The target is a WapI family immunity protein from Vibrio gallaecicus, or possibly one domain of it.

Target sequence: MKCIVELKTNDEAKSLVFSNIKFFANSLKCHVSINSRGFGYNGSVAFDNVTKFFNDLEAISHLSVGSAELSEDYADHYIKLELNTFGHVILSANLDEYSEHSQHLIINFKTDQTCLKPFLDDLRWAMNKNS

Starting minibinder sequence: GPLPGETPAELERRIRELAKRLGDKIIDREFPRVAAIVGNDVELLRKESKATAEQNRPFLRKGADKQGFNEAELEQLVHFTFPYLERDFYFKLN

Here is the predicted structure of the unmutated complex.
Amino acid sequence: MKCIVELKTNDEAKSLVFSNIKFFANSLKCHVSINSRGFGYNGSVAFDNVTKFFNDLEAISHLSVGSAELSEDYADHYIKLELNTFGHVILSANLDEYSEHSQHLIINFKTDQTCLKPFLDDLRWAMNKNS
Amino acid sequence: GPLPGETPAELERRIRELAKRLGDKIIDREFPRVAAIVGNDVELLRKESKATAEQNRPFLRKGADKQGFNEAELEQLVHFTFPYLERDFYFKLN
Repeated sequence: MKCIVELKTNDEAKSLVFSNIKFFANSLKCHVSINSRGFGYNGSVAFDNVTKFFNDLEAISHLSVGSAELSEDYADHYIKLELNTFGHVILSANLDEYSEHSQHLIINFKTDQTCLKPFLDDLRWAMNKNS
Repeated sequence: GPLPGETPAELERRIRELAKRLGDKIIDREFPRVAAIVGNDVELLRKESKATAEQNRPFLRKGADKQGFNEAELEQLVHFTFPYLERDFYFKLN
């Protein structure tokens, strides 16, 4: 069963979508689609810190500042969600689509803290269905 | 051993990075055999992944020798390779 999880925004020109989501132990592999005004990333990536990410994302869904980051052990790629003091969620990503070069992509979303919990809930649901 | 000025944490990172790189090559070579043995049995996958890391000790030693790793560091390399194989065999099976 394919599972698609999207971080909701109010700007159709900006999106973060995970698809083909697979979980194993503390690891996640998925296809990541990031788009910001026609520039973006599409690729399959793995991350090894799912428990910490879920805990941090839960925390920032209730706090006034903080961050949650998906990363792979001993690799440079990551996806980071940061809640700033103005209530904005900032997406930062460094994703490697090919063997020669890393691409660094920074996306600013105008979304609020309440969008984080549904994203987390959808990821947790995907974990329970696709483990 | 450590490189000049290398901390224990930096040495461990270098061992783990080699485990991932060599693990990729082991997965490419061994996946058809592993898939045939484990099917979709997660307990067999864990057992076979550990066995595959041990069976590939001669290959891992060649990489360790190029890095100047001693016997203790080779044991760490084998140990770190096992969970990486388990993760990626699982992802390839599913």

All structures and outcomes described here are computed predictions, not experimental measurements.

The starting design serves as the initial reference. The first candidate has glutamate in place of Arg16 and tryptophan in place of Lys20, both in binder helix 1, and histidine in place of Tyr90 in helix 3. It is predicted to bind far more weakly and cannot be docked reliably. In the reference, Arg16 hydrogen-bonds to and lies against the target's Tyr74, Lys20 forms a salt bridge with the target's Glu72, and Tyr90 rests on the target's Phe24. Removing positive charge beside an acidic target loop is plausibly costly, but the swaps cannot be judged separately.

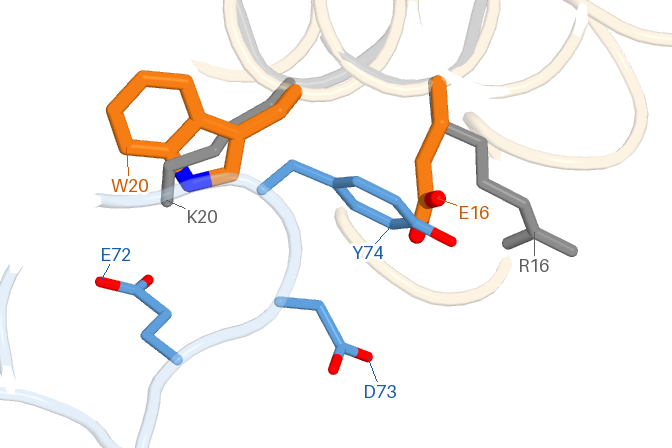
Trp20 and Glu16, overlaid on the reference pose near target Glu72, Asp73 and Tyr74, with old side chains gray, new ones orange and target residues blue. Here and below, any dashes link polar atoms that lie close in one sampled model; some don't hold up in repeat predictions, and the text doesn't count them.

With threonine in place of Arg13, asparagine in place of Arg16 and tyrosine in place of Phe91, predicted affinity decreases sharply. Both helix 1 arginines lie against the target's Tyr74 in the reference, while Phe91, in helix 3, nestles among the target's strand residues Lys22, Phe24, Ser27, Leu28 and Lys29. Both ends of the site are disturbed at once, and no dependable binding position emerges.

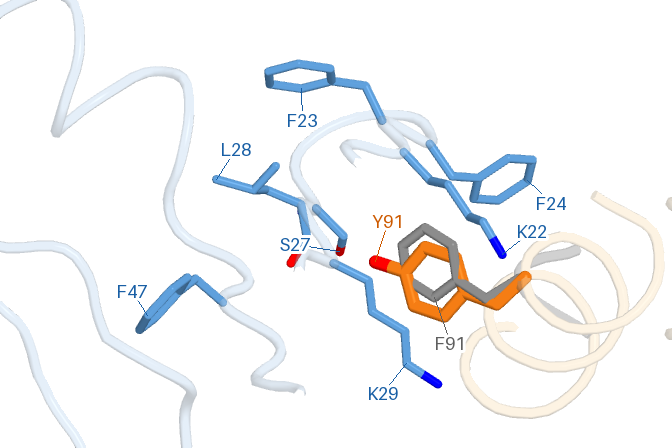
Tyrosine in place of Phe91, with target Lys22, Phe24, Leu28 and Lys29.

Lysine in place of Tyr90, on its own, greatly reduces predicted binding. The binder's placement becomes uncertain, which suggests that a flexible, charged chain is a poor substitute for a flat ring against the target's Phe24.

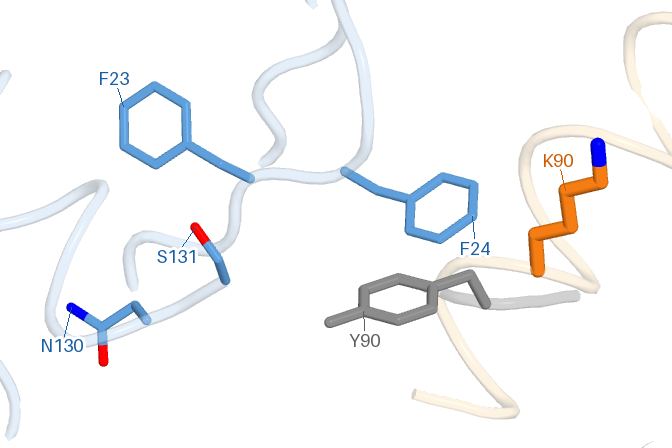
Lysine in place of Tyr90, near target Phe23 and Phe24.

A candidate with methionine in place of Lys20, glutamine in place of Arg87 and serine in place of Asn94 is predicted to bind much more weakly, with no settled orientation. Arg87, in helix 3 of the reference, lies along the target's Phe24 and Ser27 and forms salt bridges with its Asp48 and Glu72. Neutral side chains at 20 and 87 can keep none of the ion pairs made there. That probably matters more than the swap at the binder's terminal Asn94, which only grazes the target's Lys22.

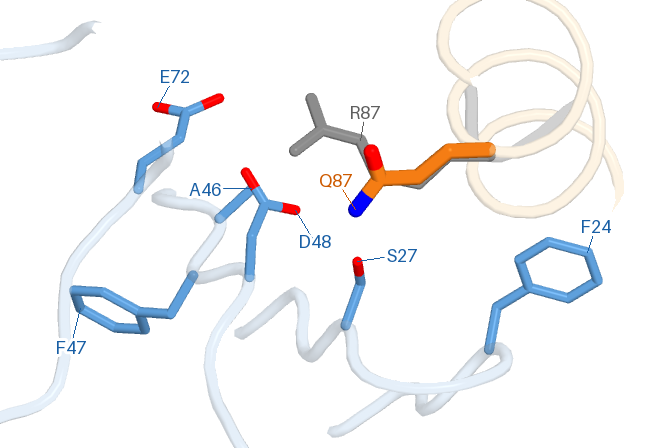
Glutamine in place of Arg87, overlaid on the reference pose near target Phe24, Ser27, Asp48 and Glu72.

Alanine in place of the binder's Lys47 leaves predicted binding essentially unchanged. Neither side chain at this helix 2 position makes lasting contact with the target, and the swap is not kept.

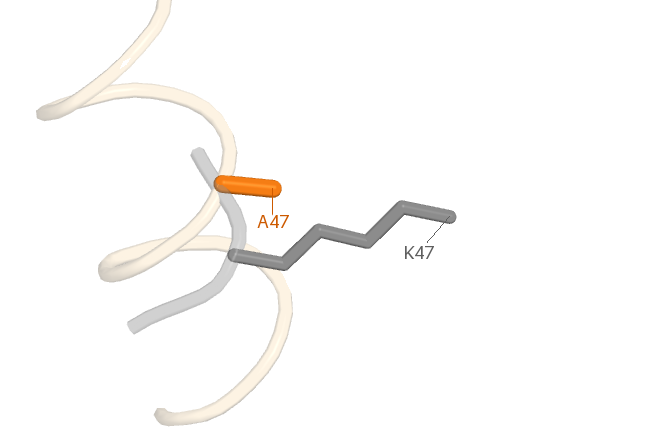
Alanine in place of binder Lys47, with no target residue close enough to draw.

When tyrosine in place of Phe91 is the only swap, predicted affinity decreases steeply and the modelled complex becomes unreliable. Tyrosine adds just a hydroxyl, so the site between the target's Lys22, Phe24 and Lys29 seems to lack either room or a hydrogen-bonding partner for it. This swap alone could account for the earlier loss in the candidate that also carries Thr13 and Asn16.

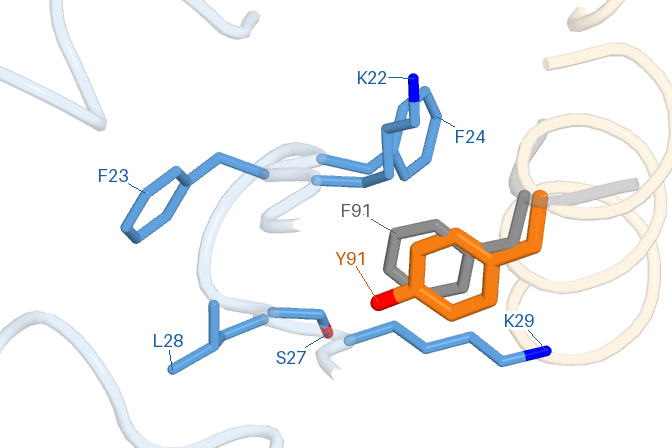
Tyrosine in place of Phe91, among target Lys22, Phe24, Ser27, Leu28 and Lys29.

With tyrosine in place of Arg87, the binder is predicted to bind far more weakly. Its new contacts cannot be assigned with confidence. A ring could in principle cover the target's Phe24, but it cannot form salt bridges with the target's Asp48 and Glu72, so arginine's charge and reach both appear valuable.

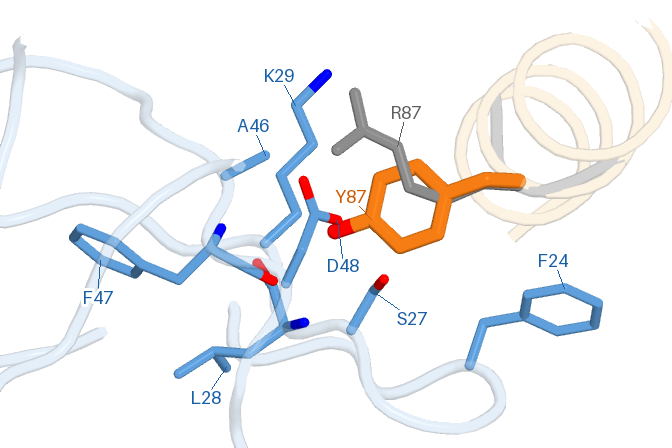
Tyrosine in place of Arg87, overlaid on the reference pose near target Phe24, Ser27 and Asp48.

Histidine in place of Arg16, glycine in place of Glu86 and lysine in place of Arg87 together reduce predicted binding markedly and leave the docking unresolved. Lysine keeps the charge but lacks the broad guanidinium group suited to engaging two carboxylates. Glycine removes a side chain from the target's Phe24 and may loosen helix 3, while histidine may not reach the target's Tyr74. Any of these could contribute.

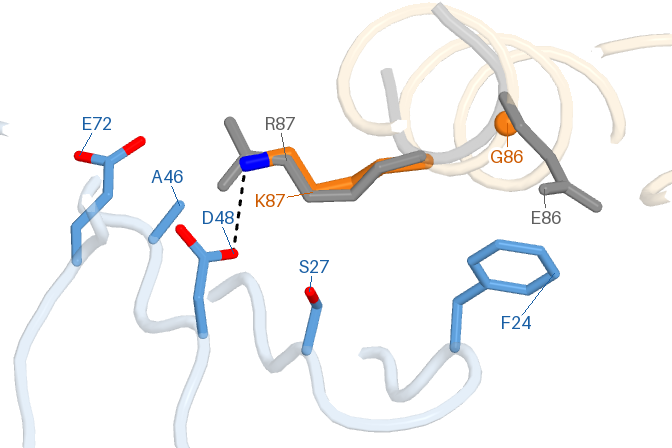
Lysine in place of Arg87 and glycine in place of Glu86, near target Phe24, Asp48 and Glu72.

Predicted affinity decreases with isoleucine in place of Tyr90, though less severely than with lysine. Again the binder has no well-defined position. Hydrophobicity alone seems insufficient against the target's Phe24, where a branched aliphatic group offers less flat surface than a ring.

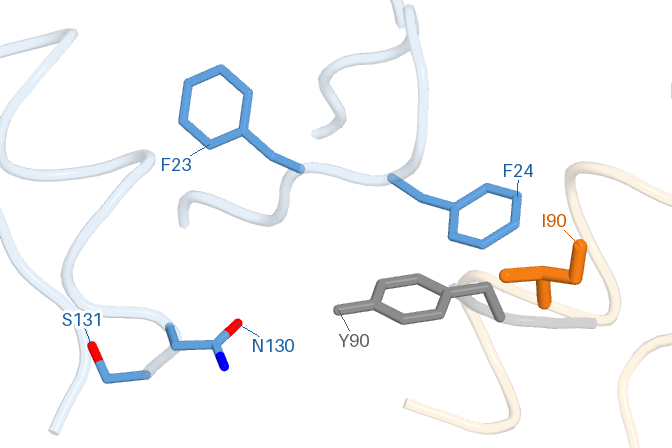
Isoleucine in place of Tyr90, near target Phe23 and Phe24.

The next candidate has glutamate in place of Val42 in helix 2, with glutamine in place of Pro83 and tyrosine in place of Glu86 in helix 3. It is predicted to bind much more tightly and becomes the reference. Tyr86 rests on the target's Phe24, as the glutamate did. Glu42 now brushes that ring, and Gln83 brushes the target's Tyr74.

Unaltered binder residues also shift. Tyr84 comes to lie against the target's Tyr74, and Arg16 trades its hydrogen bond to that residue for close contact and a salt bridge with the target's Asp73. Removing the proline may let helix 3 settle better, but no single swap can be credited.

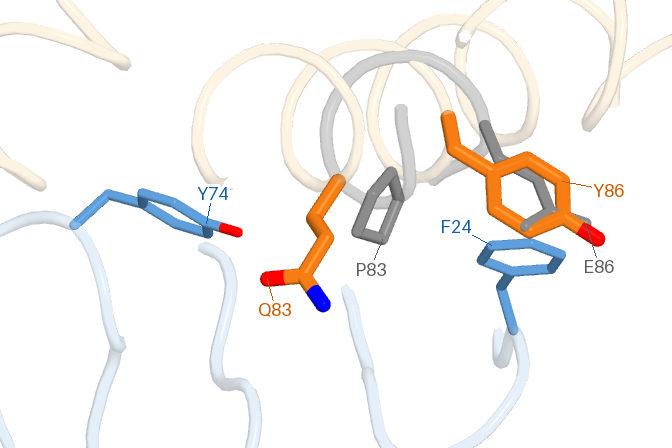
Tyrosine in place of Glu86 and glutamine in place of Pro83, with target Phe24 and Tyr74.

With glutamine in place of Arg13, valine back in place of Glu42 and glutamate in place of Asp88, predicted binding is improved, and all three swaps are carried forward. Asp88, in helix 3, makes no persistent target contact, whereas the longer Glu88 reaches the target's Lys29 and forms a salt bridge. This is the likeliest source of the gain, although it is not isolated. Gln13 lightly touches the target loop from Asp73 to Asp76, where Arg13 skims only Ala75 and Asp76. Position 42 stays marginal, and the binder's Arg87 no longer leans on the target's Phe24.

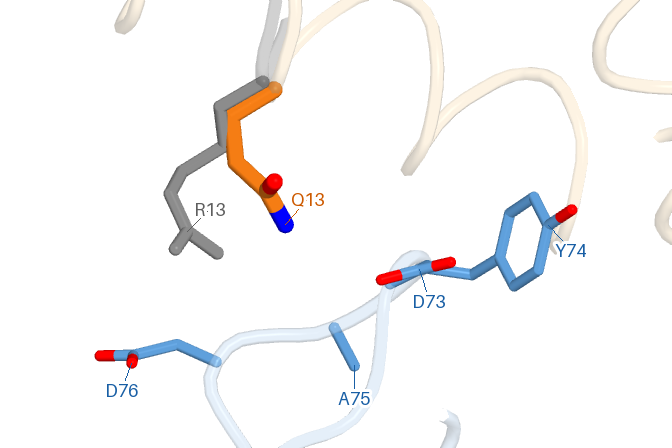
Glutamine in place of Arg13, beside target Asp73, Tyr74, Ala75 and Asp76.

Methionine in place of Gln83, valine in place of Tyr84 and serine in place of Tyr86 cause a large decrease in predicted affinity. Met83 remains peripheral and Val84 still meets the target's Tyr74, but Ser86 scarcely reaches the target's Phe24. Shrinking both side chains probably leaves these target rings less well covered.

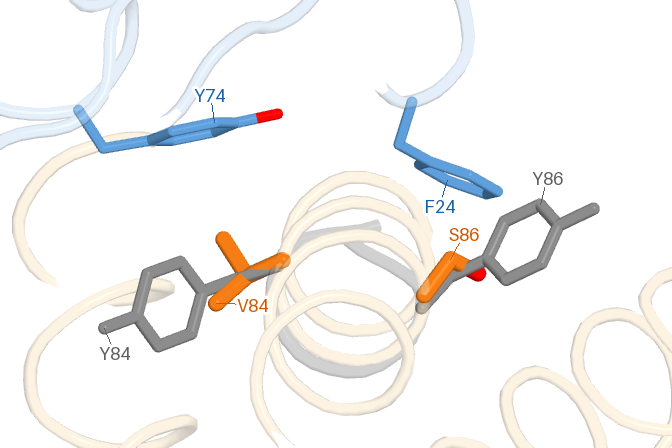
Valine in place of Tyr84 and serine in place of Tyr86, with target Phe24 and Tyr74.

A candidate carrying phenylalanine in place of Tyr84, leucine in place of Tyr86 and tryptophan in place of Glu88 is predicted to bind far more weakly. No trustworthy arrangement is found. Tryptophan cannot keep the salt bridge with the target's Lys29, and the other swaps alter the surfaces facing its Tyr74 and Phe24, so the cause is ambiguous.

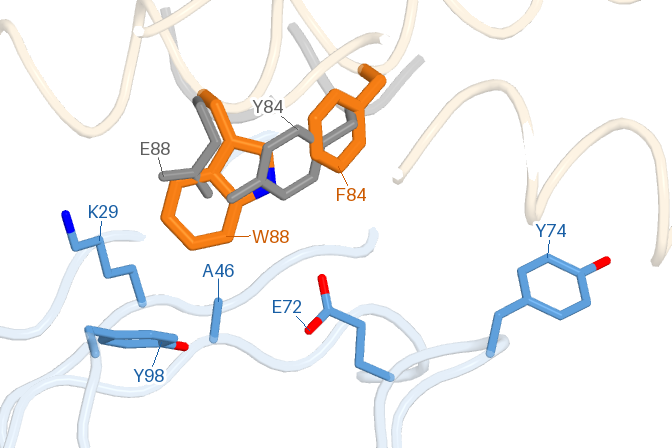
Tryptophan in place of Glu88 and phenylalanine in place of Tyr84, near target Lys29, Glu72 and Tyr74.

Predicted binding is strongly reduced by asparagine in place of Tyr84 alone, and the binder loses its defined placement. A short polar amide presumably cannot replace the broad contact with the target's Tyr74. Whether the binder tyrosine's hydroxyl also matters remains open.

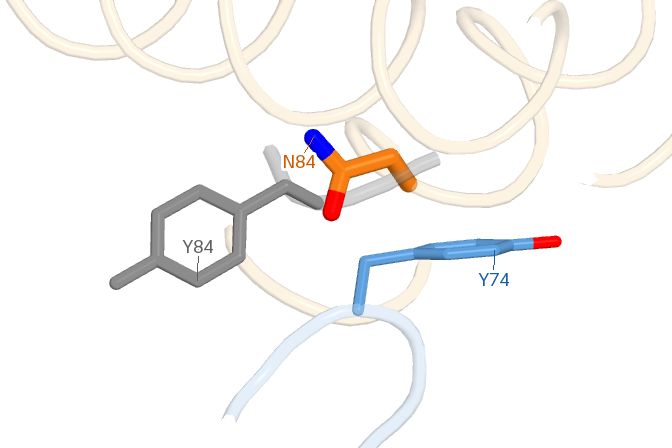
Asparagine in place of Tyr84, with target Tyr74.

With lysine in place of Glu17 in helix 1, predicted affinity increases, and this candidate becomes the reference. The glutamate only skirts the target's Tyr74, Ala75 and Asp76, whereas the lysine forms a salt bridge with Asp76. The binder's Gln13 also gains hydrogen bonds to the target's Ala75 backbone and to Asp76. Reversing the charge appears to turn mild repulsion into attraction and seat the helix against this acidic loop.

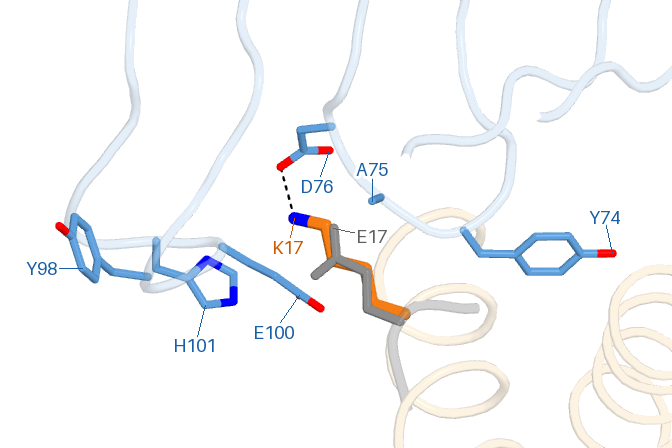
Lysine in place of Glu17, near target Tyr74, Ala75 and Asp76.

Glycine in place of Lys17, histidine in place of Tyr90 and leucine in place of Phe91 give a candidate predicted to bind much more weakly. Its position on the target is uncertain. Glycine forfeits the salt bridge with the target's Asp76, and smaller side chains replace both rings beside the target's Phe24, so several losses may add up.

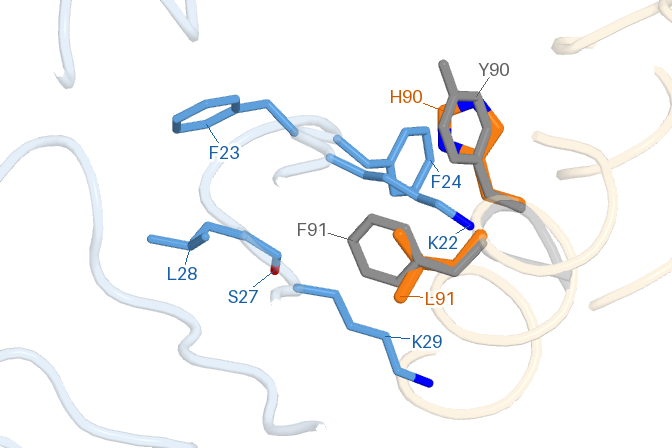
Leucine in place of Phe91 and histidine in place of Tyr90, overlaid on the reference pose near target Lys22, Phe24 and Lys29.

Valine in place of Phe91 sharply reduces predicted binding. The reference phenylalanine contacts the target's Lys22, Phe23, Phe24, Ser27, Leu28 and Lys29, while valine packs only against Lys29. A new backbone hydrogen bond to the target's Lys22 and renewed contact between binder Arg87 and target Phe24 do not compensate. Taken with the tyrosine result, this suggests a site closely fitted to phenylalanine.

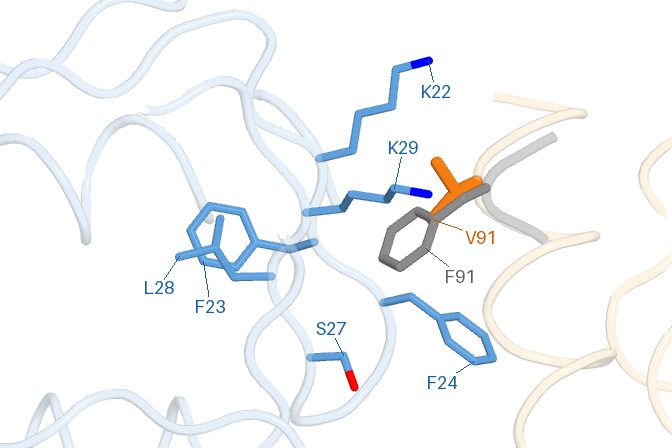
Valine in place of Phe91, among target Lys22, Phe23, Phe24, Ser27, Leu28 and Lys29.

With arginine in place of Lys20, proline in place of Arg87 and methionine in place of Tyr90, predicted affinity decreases greatly and no credible docking remains. Arg20 preserves the charge facing the target's Glu72. Proline, however, removes the salt bridges from position 87 and may distort helix 3, and methionine takes a ring away from the target's Phe24. These two are the likelier causes.

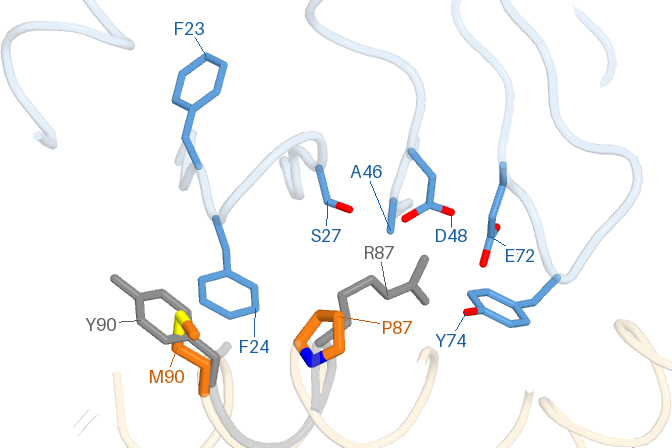
Proline in place of Arg87 and methionine in place of Tyr90, overlaid on the reference pose near target Phe24, Asp48 and Glu72.

Glutamine in place of Tyr86 leaves predicted binding about the same, so the reference retains tyrosine. Glutamine also lies against the target's Phe24, suggesting that this position needs reach more than an aromatic ring. It also cautions against attributing the earlier large gain to the ring of Tyr86.

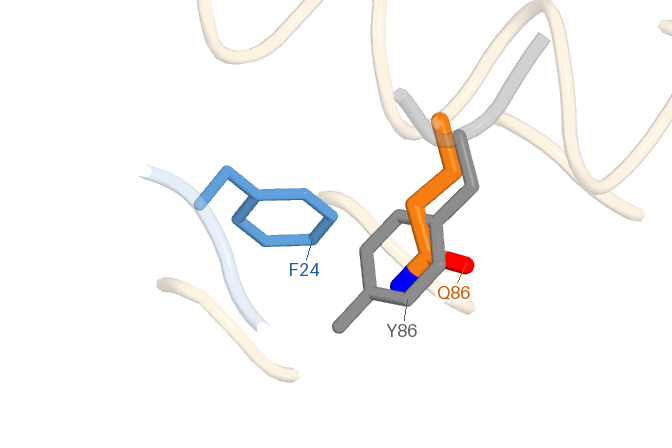
Glutamine in place of Tyr86, with target Phe24.

The best design overall is the candidate that introduces Lys17. It differs from the start by Gln13, Lys17, Gln83, Tyr86 and Glu88, has a confidently modelled interface and is predicted to bind far more tightly.

Final sequence: GPLPGETPAELEQRIRKLAKRLGDKIIDREFPRVAAIVGNDVELLRKESKATAEQNRPFLRKGADKQGFNEAELEQLVHFTFQYLYREFYFKLN

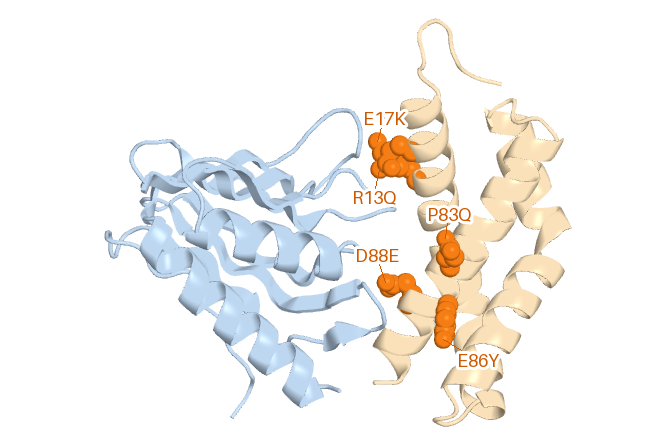
The whole final complex, with the target pale blue, the binder pale orange and side chains that differ from the start as orange spheres.

The predictions favor a binder that covers the target's Phe24 and Tyr74 and complements the charges around them. On binder helix 3, they favor phenylalanine at 91 against the target's strands, tyrosine at 90 on Phe24 and tyrosine at 84 on Tyr74. Arginine at 87 pairs with the target's Asp48 and Glu72, and glutamate at 88 reaches its Lys29. Position 86 accepts tyrosine or glutamine. Glutamine at 83 accompanies a predicted gain, though its own share is unknown.

On binder helix 1, the predictions favor positive side chains facing the target's acidic loop: Lys17 at Asp76, Lys20 at Glu72 and Arg16 along Asp73 and Tyr74, with Gln13 adding hydrogen bonds. Of these positions, only 17 is tested alone. The helix 2 positions examined contribute little direct contact. The predictions argue against a hydroxyl or a smaller side chain at 91, loss of the rings at 84 and 90, replacement of Arg87, and a negative charge at 17.